Q: The target is a DUF4178 domain-containing protein from Gammaproteobacteria.

Target sequence: MFGFNKKKDTTTRSLTKPVELKVGDIVVLNERQSLPKILRSQELEVTGIGTHQYSDGIEKEVTFRSIDNKTYYMSIDDNDGDPLLCFSIKIERADVEALFDLEQFAGLFDDSSYTQLDVQFIPDWIKDWIGGNQYQQTCSDGEGYYFKDDLIAKGITPSSAEDDSSEAFRFQECESNDDYGLLVEVWSSGETDVFLSVSTPLDVVAEMWPHGKN

Starting nanobody: QVQLQESGGGLVQAGGSLRLSCAASGHTSDLAGMGWFRQAPGKEREFVGAIRLDDDRASYADSVKDRFTISRDNAKNTVYLEMNNLKPEDTAVYYCAATLVVIKSNLRHVPYFYWGQGTQVTVSS

Structure prediction before any mutation:
């Protein structure tokens, strides 16, 4: 049976690395124990692509939606050719107040020293996103800009973030057990976002399916 | 556990004055700063000014510096925004916000975890 249906499947977009992801692409995660349990064997649709600009470079942010309509974020650390994937969830103020003593949490913003946070009570829905009993601050009062555009795919390196396509934020970073992170972002609008993250090797990605054929 | 209630919004003529109030209730002993943000139609919310609760030092956005004053009543955990020489561009919803953190030089880039529902200020030309 030759020549059958060859006109329909001759064009596919190459998608071999997570940095190539675009809106509408599908990522299937495997059963690796480095993933939070909720992400194992998950099918995730890319719903957004953005770019973070830091003092030392730019980094793609991928926004995912799971089949059960949960939102996850992923960033890609190139790590000089040995990339790591950083998956994260956004937590609410009530989760922050349960996890941490608020005086310790406020200490993250003391720009004269680095703070350690003690984990108190872990809400059940986030327990697989918590590394250990303590988070150690690794960045204090960082500066960043966010672009609602895939600057990496466009080959753009912004010289400054003075245009309407960027939004400025300040951030604090902490880590627990090497692979678990806490990120606090304070935006110029006064909005505060808190993320828990888990860093993983690339091998957690079982499949990637390009959506855009043209 | 901390509730913020704004009051004092309304309609005022250009060049006029208005005083907003924000009362904090609940577990207020841990609050380190209180401030004001505003959102004009179709724009992002922006910082207006804030006050440190330990020493009453205030800081302001450049656009309102010299026209707006923040003060407080320690006995009632109430912060005031006194707005003078109002302009049509001051028309916005004004939000009270509170933080557990103050930084010596910056009340703007701290986490404001607690927010009021907002009060409308309309400045007619």

Every structure and outcome here comes from computation, with nothing measured in the laboratory. How does the binder swap F113E fare?

A: Predicted affinity falls. In the starting design, F113 in the binder's CDR3 rests against target R93, F105 and T192, and its backbone hydrogen-bonds to R93. Glutamate replaces that aromatic ring with a charged group that prefers water, and the complex can no longer be modelled with confidence. This patch probably suits a large nonpolar side chain. The starting design remains the current lead.

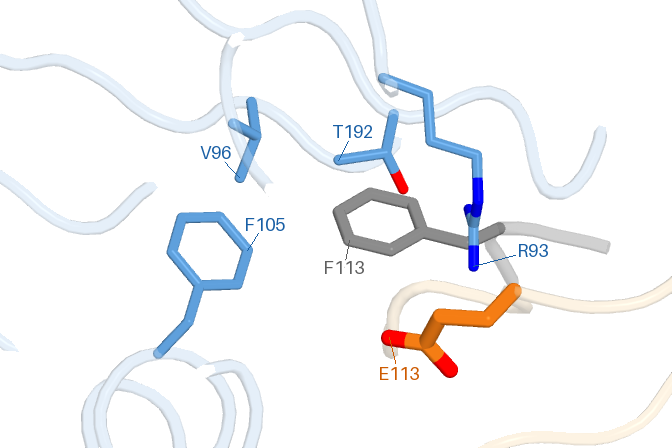
Binder swap F113E beside target R93, F105 and T192, with the old side chain gray, the new one orange and target residues blue. Only one of the repeated predictions is pictured each time, with dashes for its possible hydrogen bonds; only those that persist from model to model count as bonds in the text.

Q: What about Y112F+F113H, which leaves a ring at both CDR3 positions?

A: This candidate ranks far lower. Binder Y112 only grazes target G190 and T192, whereas binder F113 is firmly seated. Histidine is smaller and more polar than phenylalanine, so it may be a poor partner for target F105. With no reliable pose, though, that effect cannot be separated from the loss of the tyrosine hydroxyl.

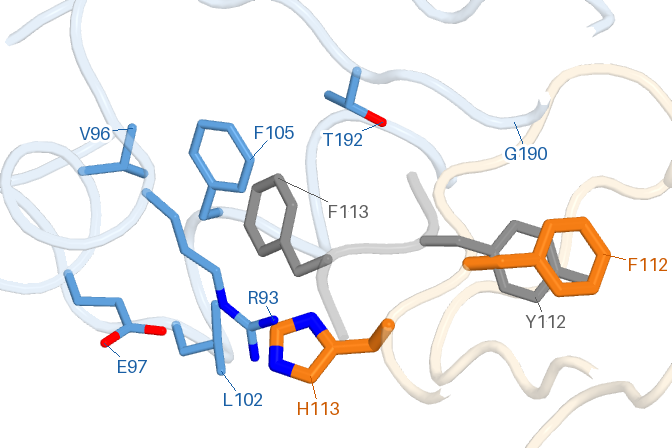
Binder swaps Y112F+F113H near target R93, F105, G190 and T192.

Q: And P111F+Y112H, in the same loop?

A: Predicted affinity falls sharply. Binder P111 lies against target F109 and T192, and its ring also restrains the CDR3 backbone. Phenylalanine adds bulk and releases that restraint, while histidine alters the lightly touching residue next door. Either could disturb the loop, and the candidate's placement is too uncertain to show which.

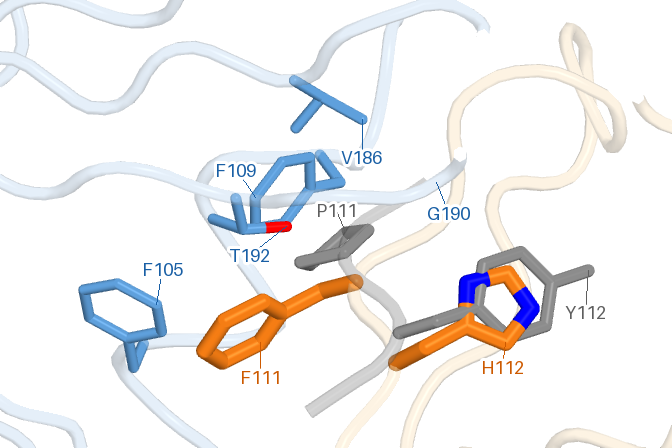
Binder swaps P111F+Y112H near target F109, V186, G190 and T192.

Q: What does Y112P+F113R do?

A: It is far inferior to the current lead by the score. Arginine puts a positive charge where the binder's phenyl ring lies against target R93, itself positive. Proline at binder position 112 restricts the backbone just before the hydrogen bond to that arginine. Both are plausible liabilities, but no dependable pose emerges to confirm either.

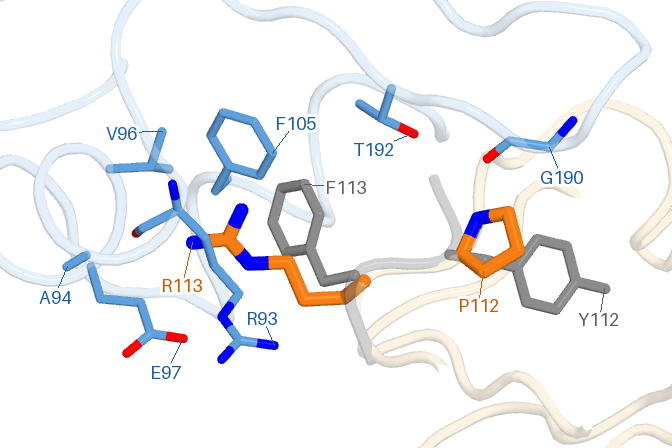
Binder swaps Y112P+F113R, superimposed on the earlier design's pose, near target R93, F105, G190 and T192.

Q: How does H109V+F113Q compare?

A: It ranks much lower. The binder's H109, in CDR3, leans on target R170, and valine offers a shorter side chain with no flat face. Glutamine substitutes a polar amide for the ring that meets target R93, F105 and T192. The new contacts cannot be assigned confidently, and the blame may be shared.

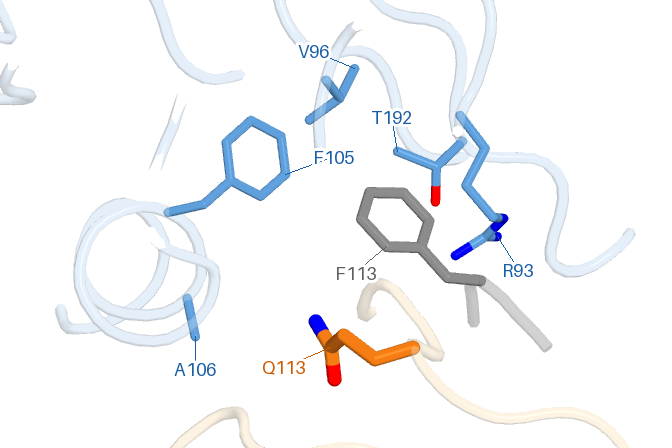
Binder swap F113Q beside target R93, F105, A106 and T192.

Q: What happens with L100Y?

A: Predicted affinity is essentially unchanged. Leucine at this CDR3 position touches L102 on a target helix, and tyrosine does the same. The larger ring and its hydroxyl find no additional partner, which suggests there is spare room here but little reward for filling it this way. The current lead keeps its leucine.

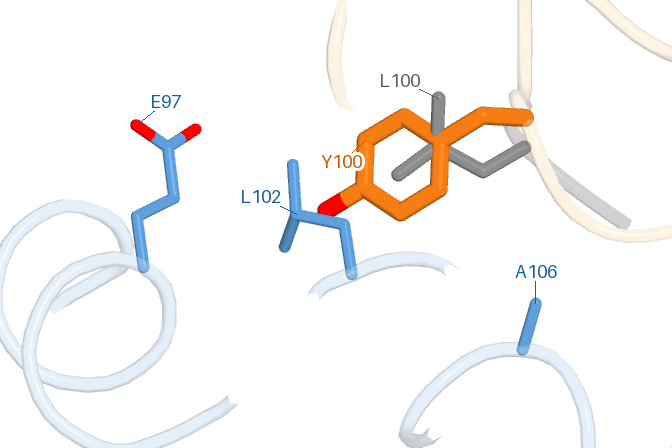
Binder swap L100Y beside target E97, L102 and A106.

Q: And P111E on its own?

A: That candidate is inferior by the score. Proline's snug contact with target F109 and T192 gives way to an uncertain pose. As a lone swap, it shows that binder position 111 matters in its own right. A need for a compact nonpolar residue, a rigid backbone, or both would fit this result and the earlier pair containing P111F.

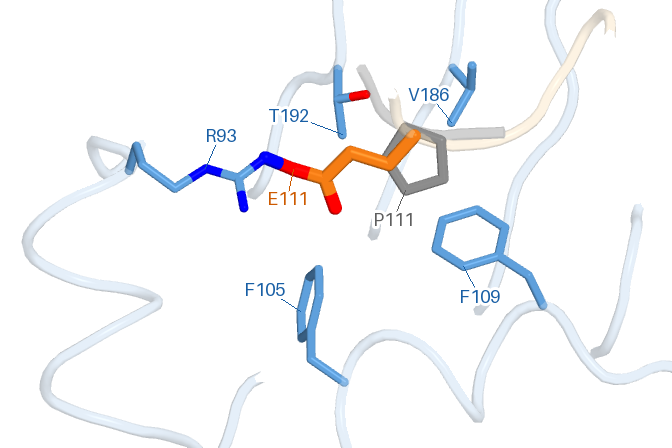
Binder swap P111E beside target F105, F109, V186 and T192.

Q: What comes of D30R+I103N, one swap in CDR1 and one in CDR3?

A: Predicted affinity rises greatly, and this candidate becomes the current lead. Binder D30 has no steady partner, but the longer, positive arginine reaches target E103 and forms a salt bridge. Binder I103 merely brushes target F109, whereas asparagine settles against target D110 and makes a backbone-to-backbone hydrogen bond with target D111.

Elsewhere, binder K104 gains a salt bridge to target D141, and binder F113 now meets target A106. A more positive, polar surface plausibly suits these acidic parts of the target, though neither swap can take the credit alone. Both carry forward.

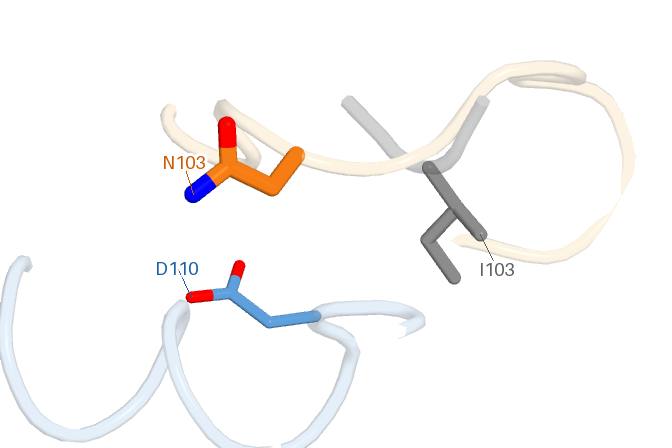
Binder swap I103N beside target D110, with the old binder superimposed on the new pose.

Q: On that background, what does H109Y do?

A: It ranks higher and joins the current lead. Histidine contacts only target R170, while tyrosine keeps that contact and extends across target V186, W187 and S188. Binder K104 also comes to rest on target F109. The longer aromatic side chain appears to cover a surface, formed mostly by strands, that histidine leaves partly exposed.

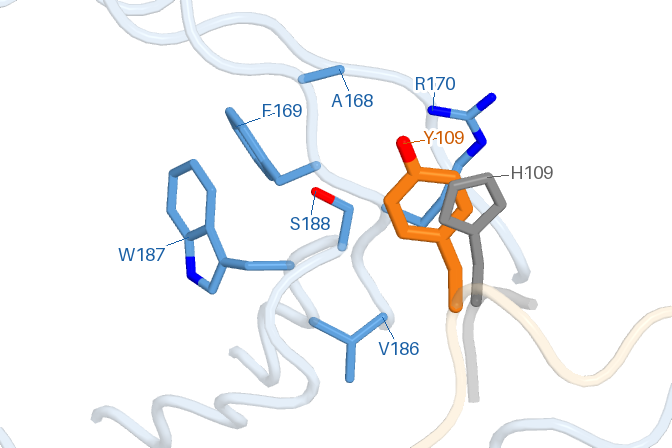
Binder swap H109Y beside target R170, V186, W187 and S188.

Q: How about R30G+K104P?

A: The ranking hardly moves. Glycine gives up the salt bridge to target E103. In CDR3, proline loses lysine's salt bridges to target D111 and D141 and only skims target F109 and D111. Its neighbours adjust: binder N103 trades packing against target D110 for a backbone hydrogen bond to it, and binder S105 loses its backbone bond to target D111 but nestles against that residue and hydrogen-bonds to target D141. These contacts may compensate, or the salt bridges may contribute little. Neither swap is kept.

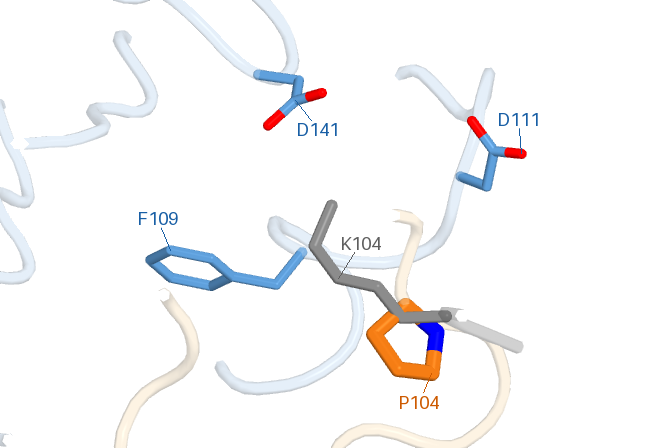
Binder swap K104P beside target F109, D111 and D141.

Q: What is the effect of Y109V?

A: Predicted affinity falls steeply. Valine still touches target R170 and V186 but no longer reaches W187 or S188. Along the loop, binder K104 stops packing against target F109 and D111, and binder S105 loses its backbone hydrogen bond to target D111. Taken with the histidine result, this suggests that binder position 109 needs a large ring to span the patch, perhaps steadying the loop too. Tyrosine stays.

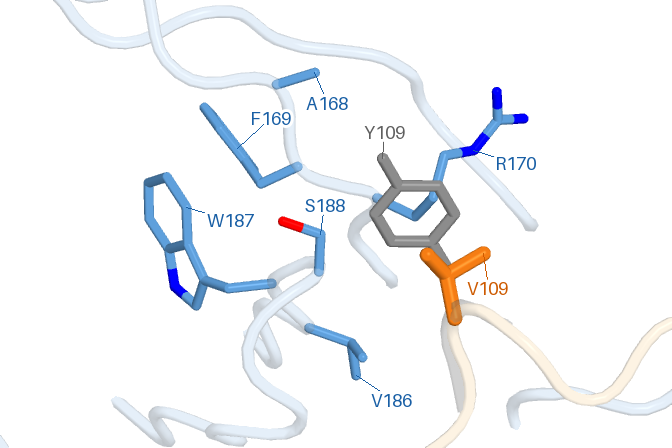
Binder swap Y109V beside target R170, V186, W187 and S188.

Q: And R30Q by itself?

A: It is level with the current lead by the score. Glutamine makes only glancing contact with target E103, and the salt bridge disappears. That bridge therefore seems dispensable, as exposed ion pairs often are when water competes for both charges. The gain from D30R+I103N might instead reflect removal of the aspartate, arrival of the asparagine, or both. The current lead retains R30.

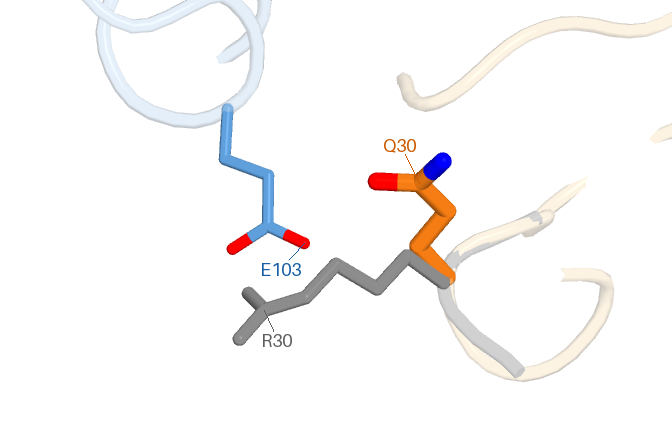
Binder swap R30Q beside target E103.

Q: Where does K104R land?

A: It ranks about the same. Arginine preserves the packing against target F109 and D111 and the salt bridge to target D141. It exchanges the bridge to target D111 for a hydrogen bond to the backbone of target F109, while binder Y109 slips off target V186. Either positive side chain seems to suit these acidic loops, and lysine remains.

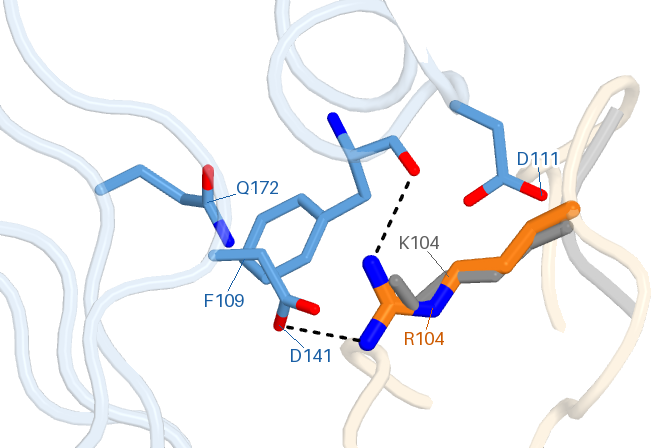
Binder swap K104R beside target F109, D111, D141 and Q172.

Q: What about V110I?

A: Predicted affinity holds steady. This CDR3 valine has only faint contact with target F109, V186 and T192, and isoleucine has similarly faint contact with the first two. Binder Y109 gains target F169 but loses V186, and binder K104 loses its packing against target F109 and D111. The extra carbon seems to shuffle nearby contacts without anchoring anything, so valine is retained.

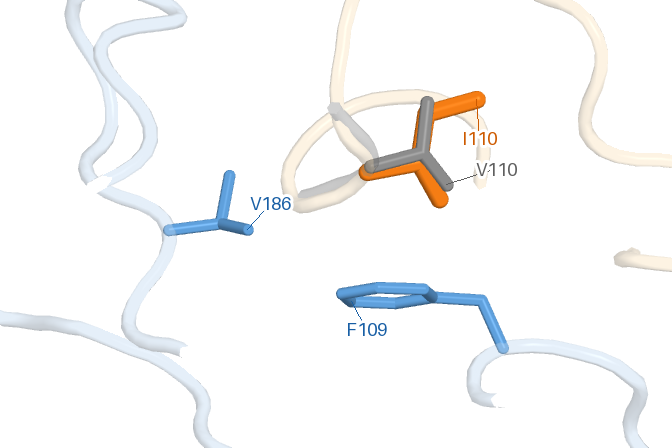
Binder swap V110I beside target F109 and V186.

Q: How does N103W+Y109W turn out?

A: By the score, it is comparable to the current lead. Binder W103 keeps asparagine's contact with target D110 and its backbone bond to target D111, suggesting that the main chain matters more here than the amide. Binder W109 covers tyrosine's patch plus target A168 and F169, while binder K104 loses its hold on target F109. The wider footprint brings no net benefit, though the swaps could offset each other. Neither is adopted.

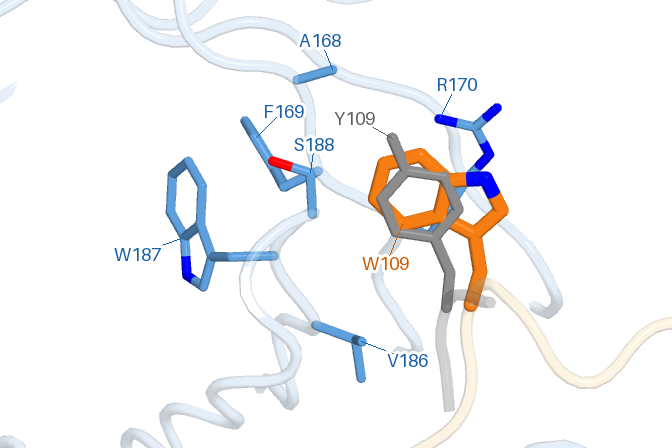
Binder swap Y109W beside target A168, F169, R170, V186, W187 and S188.

Q: And R30I+L100I?

A: There is no real change in rank, and the current lead stands. Binder I30 scarcely reaches target E103 and cannot form a salt bridge. Binder I100 extends leucine's contact with target L102 to E103 and A106 on the same helix. Binder S105 gains a hydrogen bond to target D111, while binder K104 stops packing against target F109 and D111. The gains and losses may simply balance.

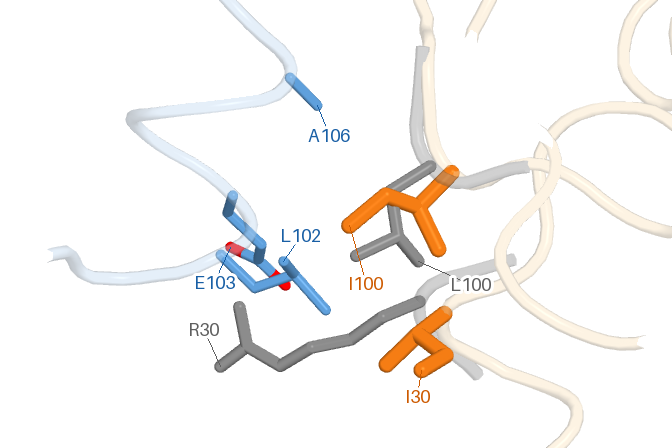
Binder swaps R30I+L100I near target L102, E103 and A106.

Q: Which design ranks highest overall?

A: The one carrying D30R+I103N+H109Y. Its predicted affinity is far above that of the starting nanobody, and its interface is modelled with confidence.

Final sequence: QVQLQESGGGLVQAGGSLRLSCAASGHTSRLAGMGWFRQAPGKEREFVGAIRLDDDRASYADSVKDRFTISRDNAKNTVYLEMNNLKPEDTAVYYCAATLVVNKSNLRYVPYFYWGQGTQVTVSS

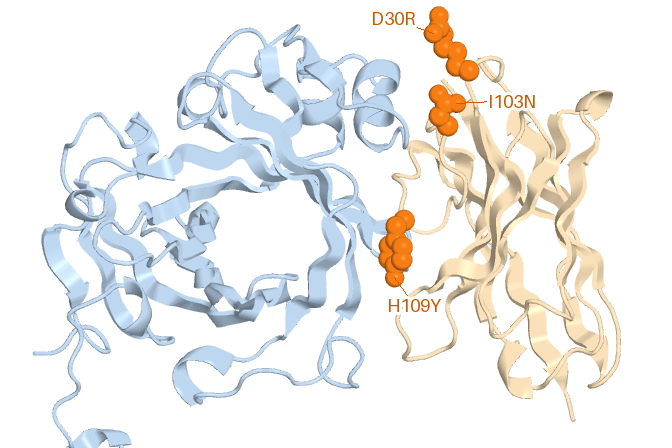
The whole final complex, with the target pale blue, the binder pale orange and the side chains that differ from the start as orange spheres.

Q: What does this target want from a binder?

A: The predictions favor an interface carried by binder positions 109, 111 and 113 in CDR3. At 109 they favor a large aromatic side chain spanning target R170, V186, W187 and S188: tyrosine outranks histidine and far outranks valine, and tryptophan looks tolerable within a paired swap. At 111 they favor proline against target F109, V186 and T192, and at 113 phenylalanine against target R93, L102, F105 and A106. The binder's framework residues F37, R45, F47 and W115 also meet the target from S188 to G190, but their importance is untested.

Around that core, the predictions favor D30R+I103N as a pair, with binder residues 103 to 105 engaging the acidic target residues D110, D111 and D141. No single salt bridge appears essential. Binder position 30 accepts neutral residues, and positions 100, 103, 104 and 110 tolerate the alternatives discussed without further gain, some only in pairs.

The swaps to avoid are glutamate at binder position 111 or 113 and a small side chain such as valine at 109. Other polar or charged residues at 113 and bulk at 111 also look unfavorable, although that evidence comes from paired swaps. Binder Y112 never changes alone, so its own role is unresolved and keeping it is the cautious choice.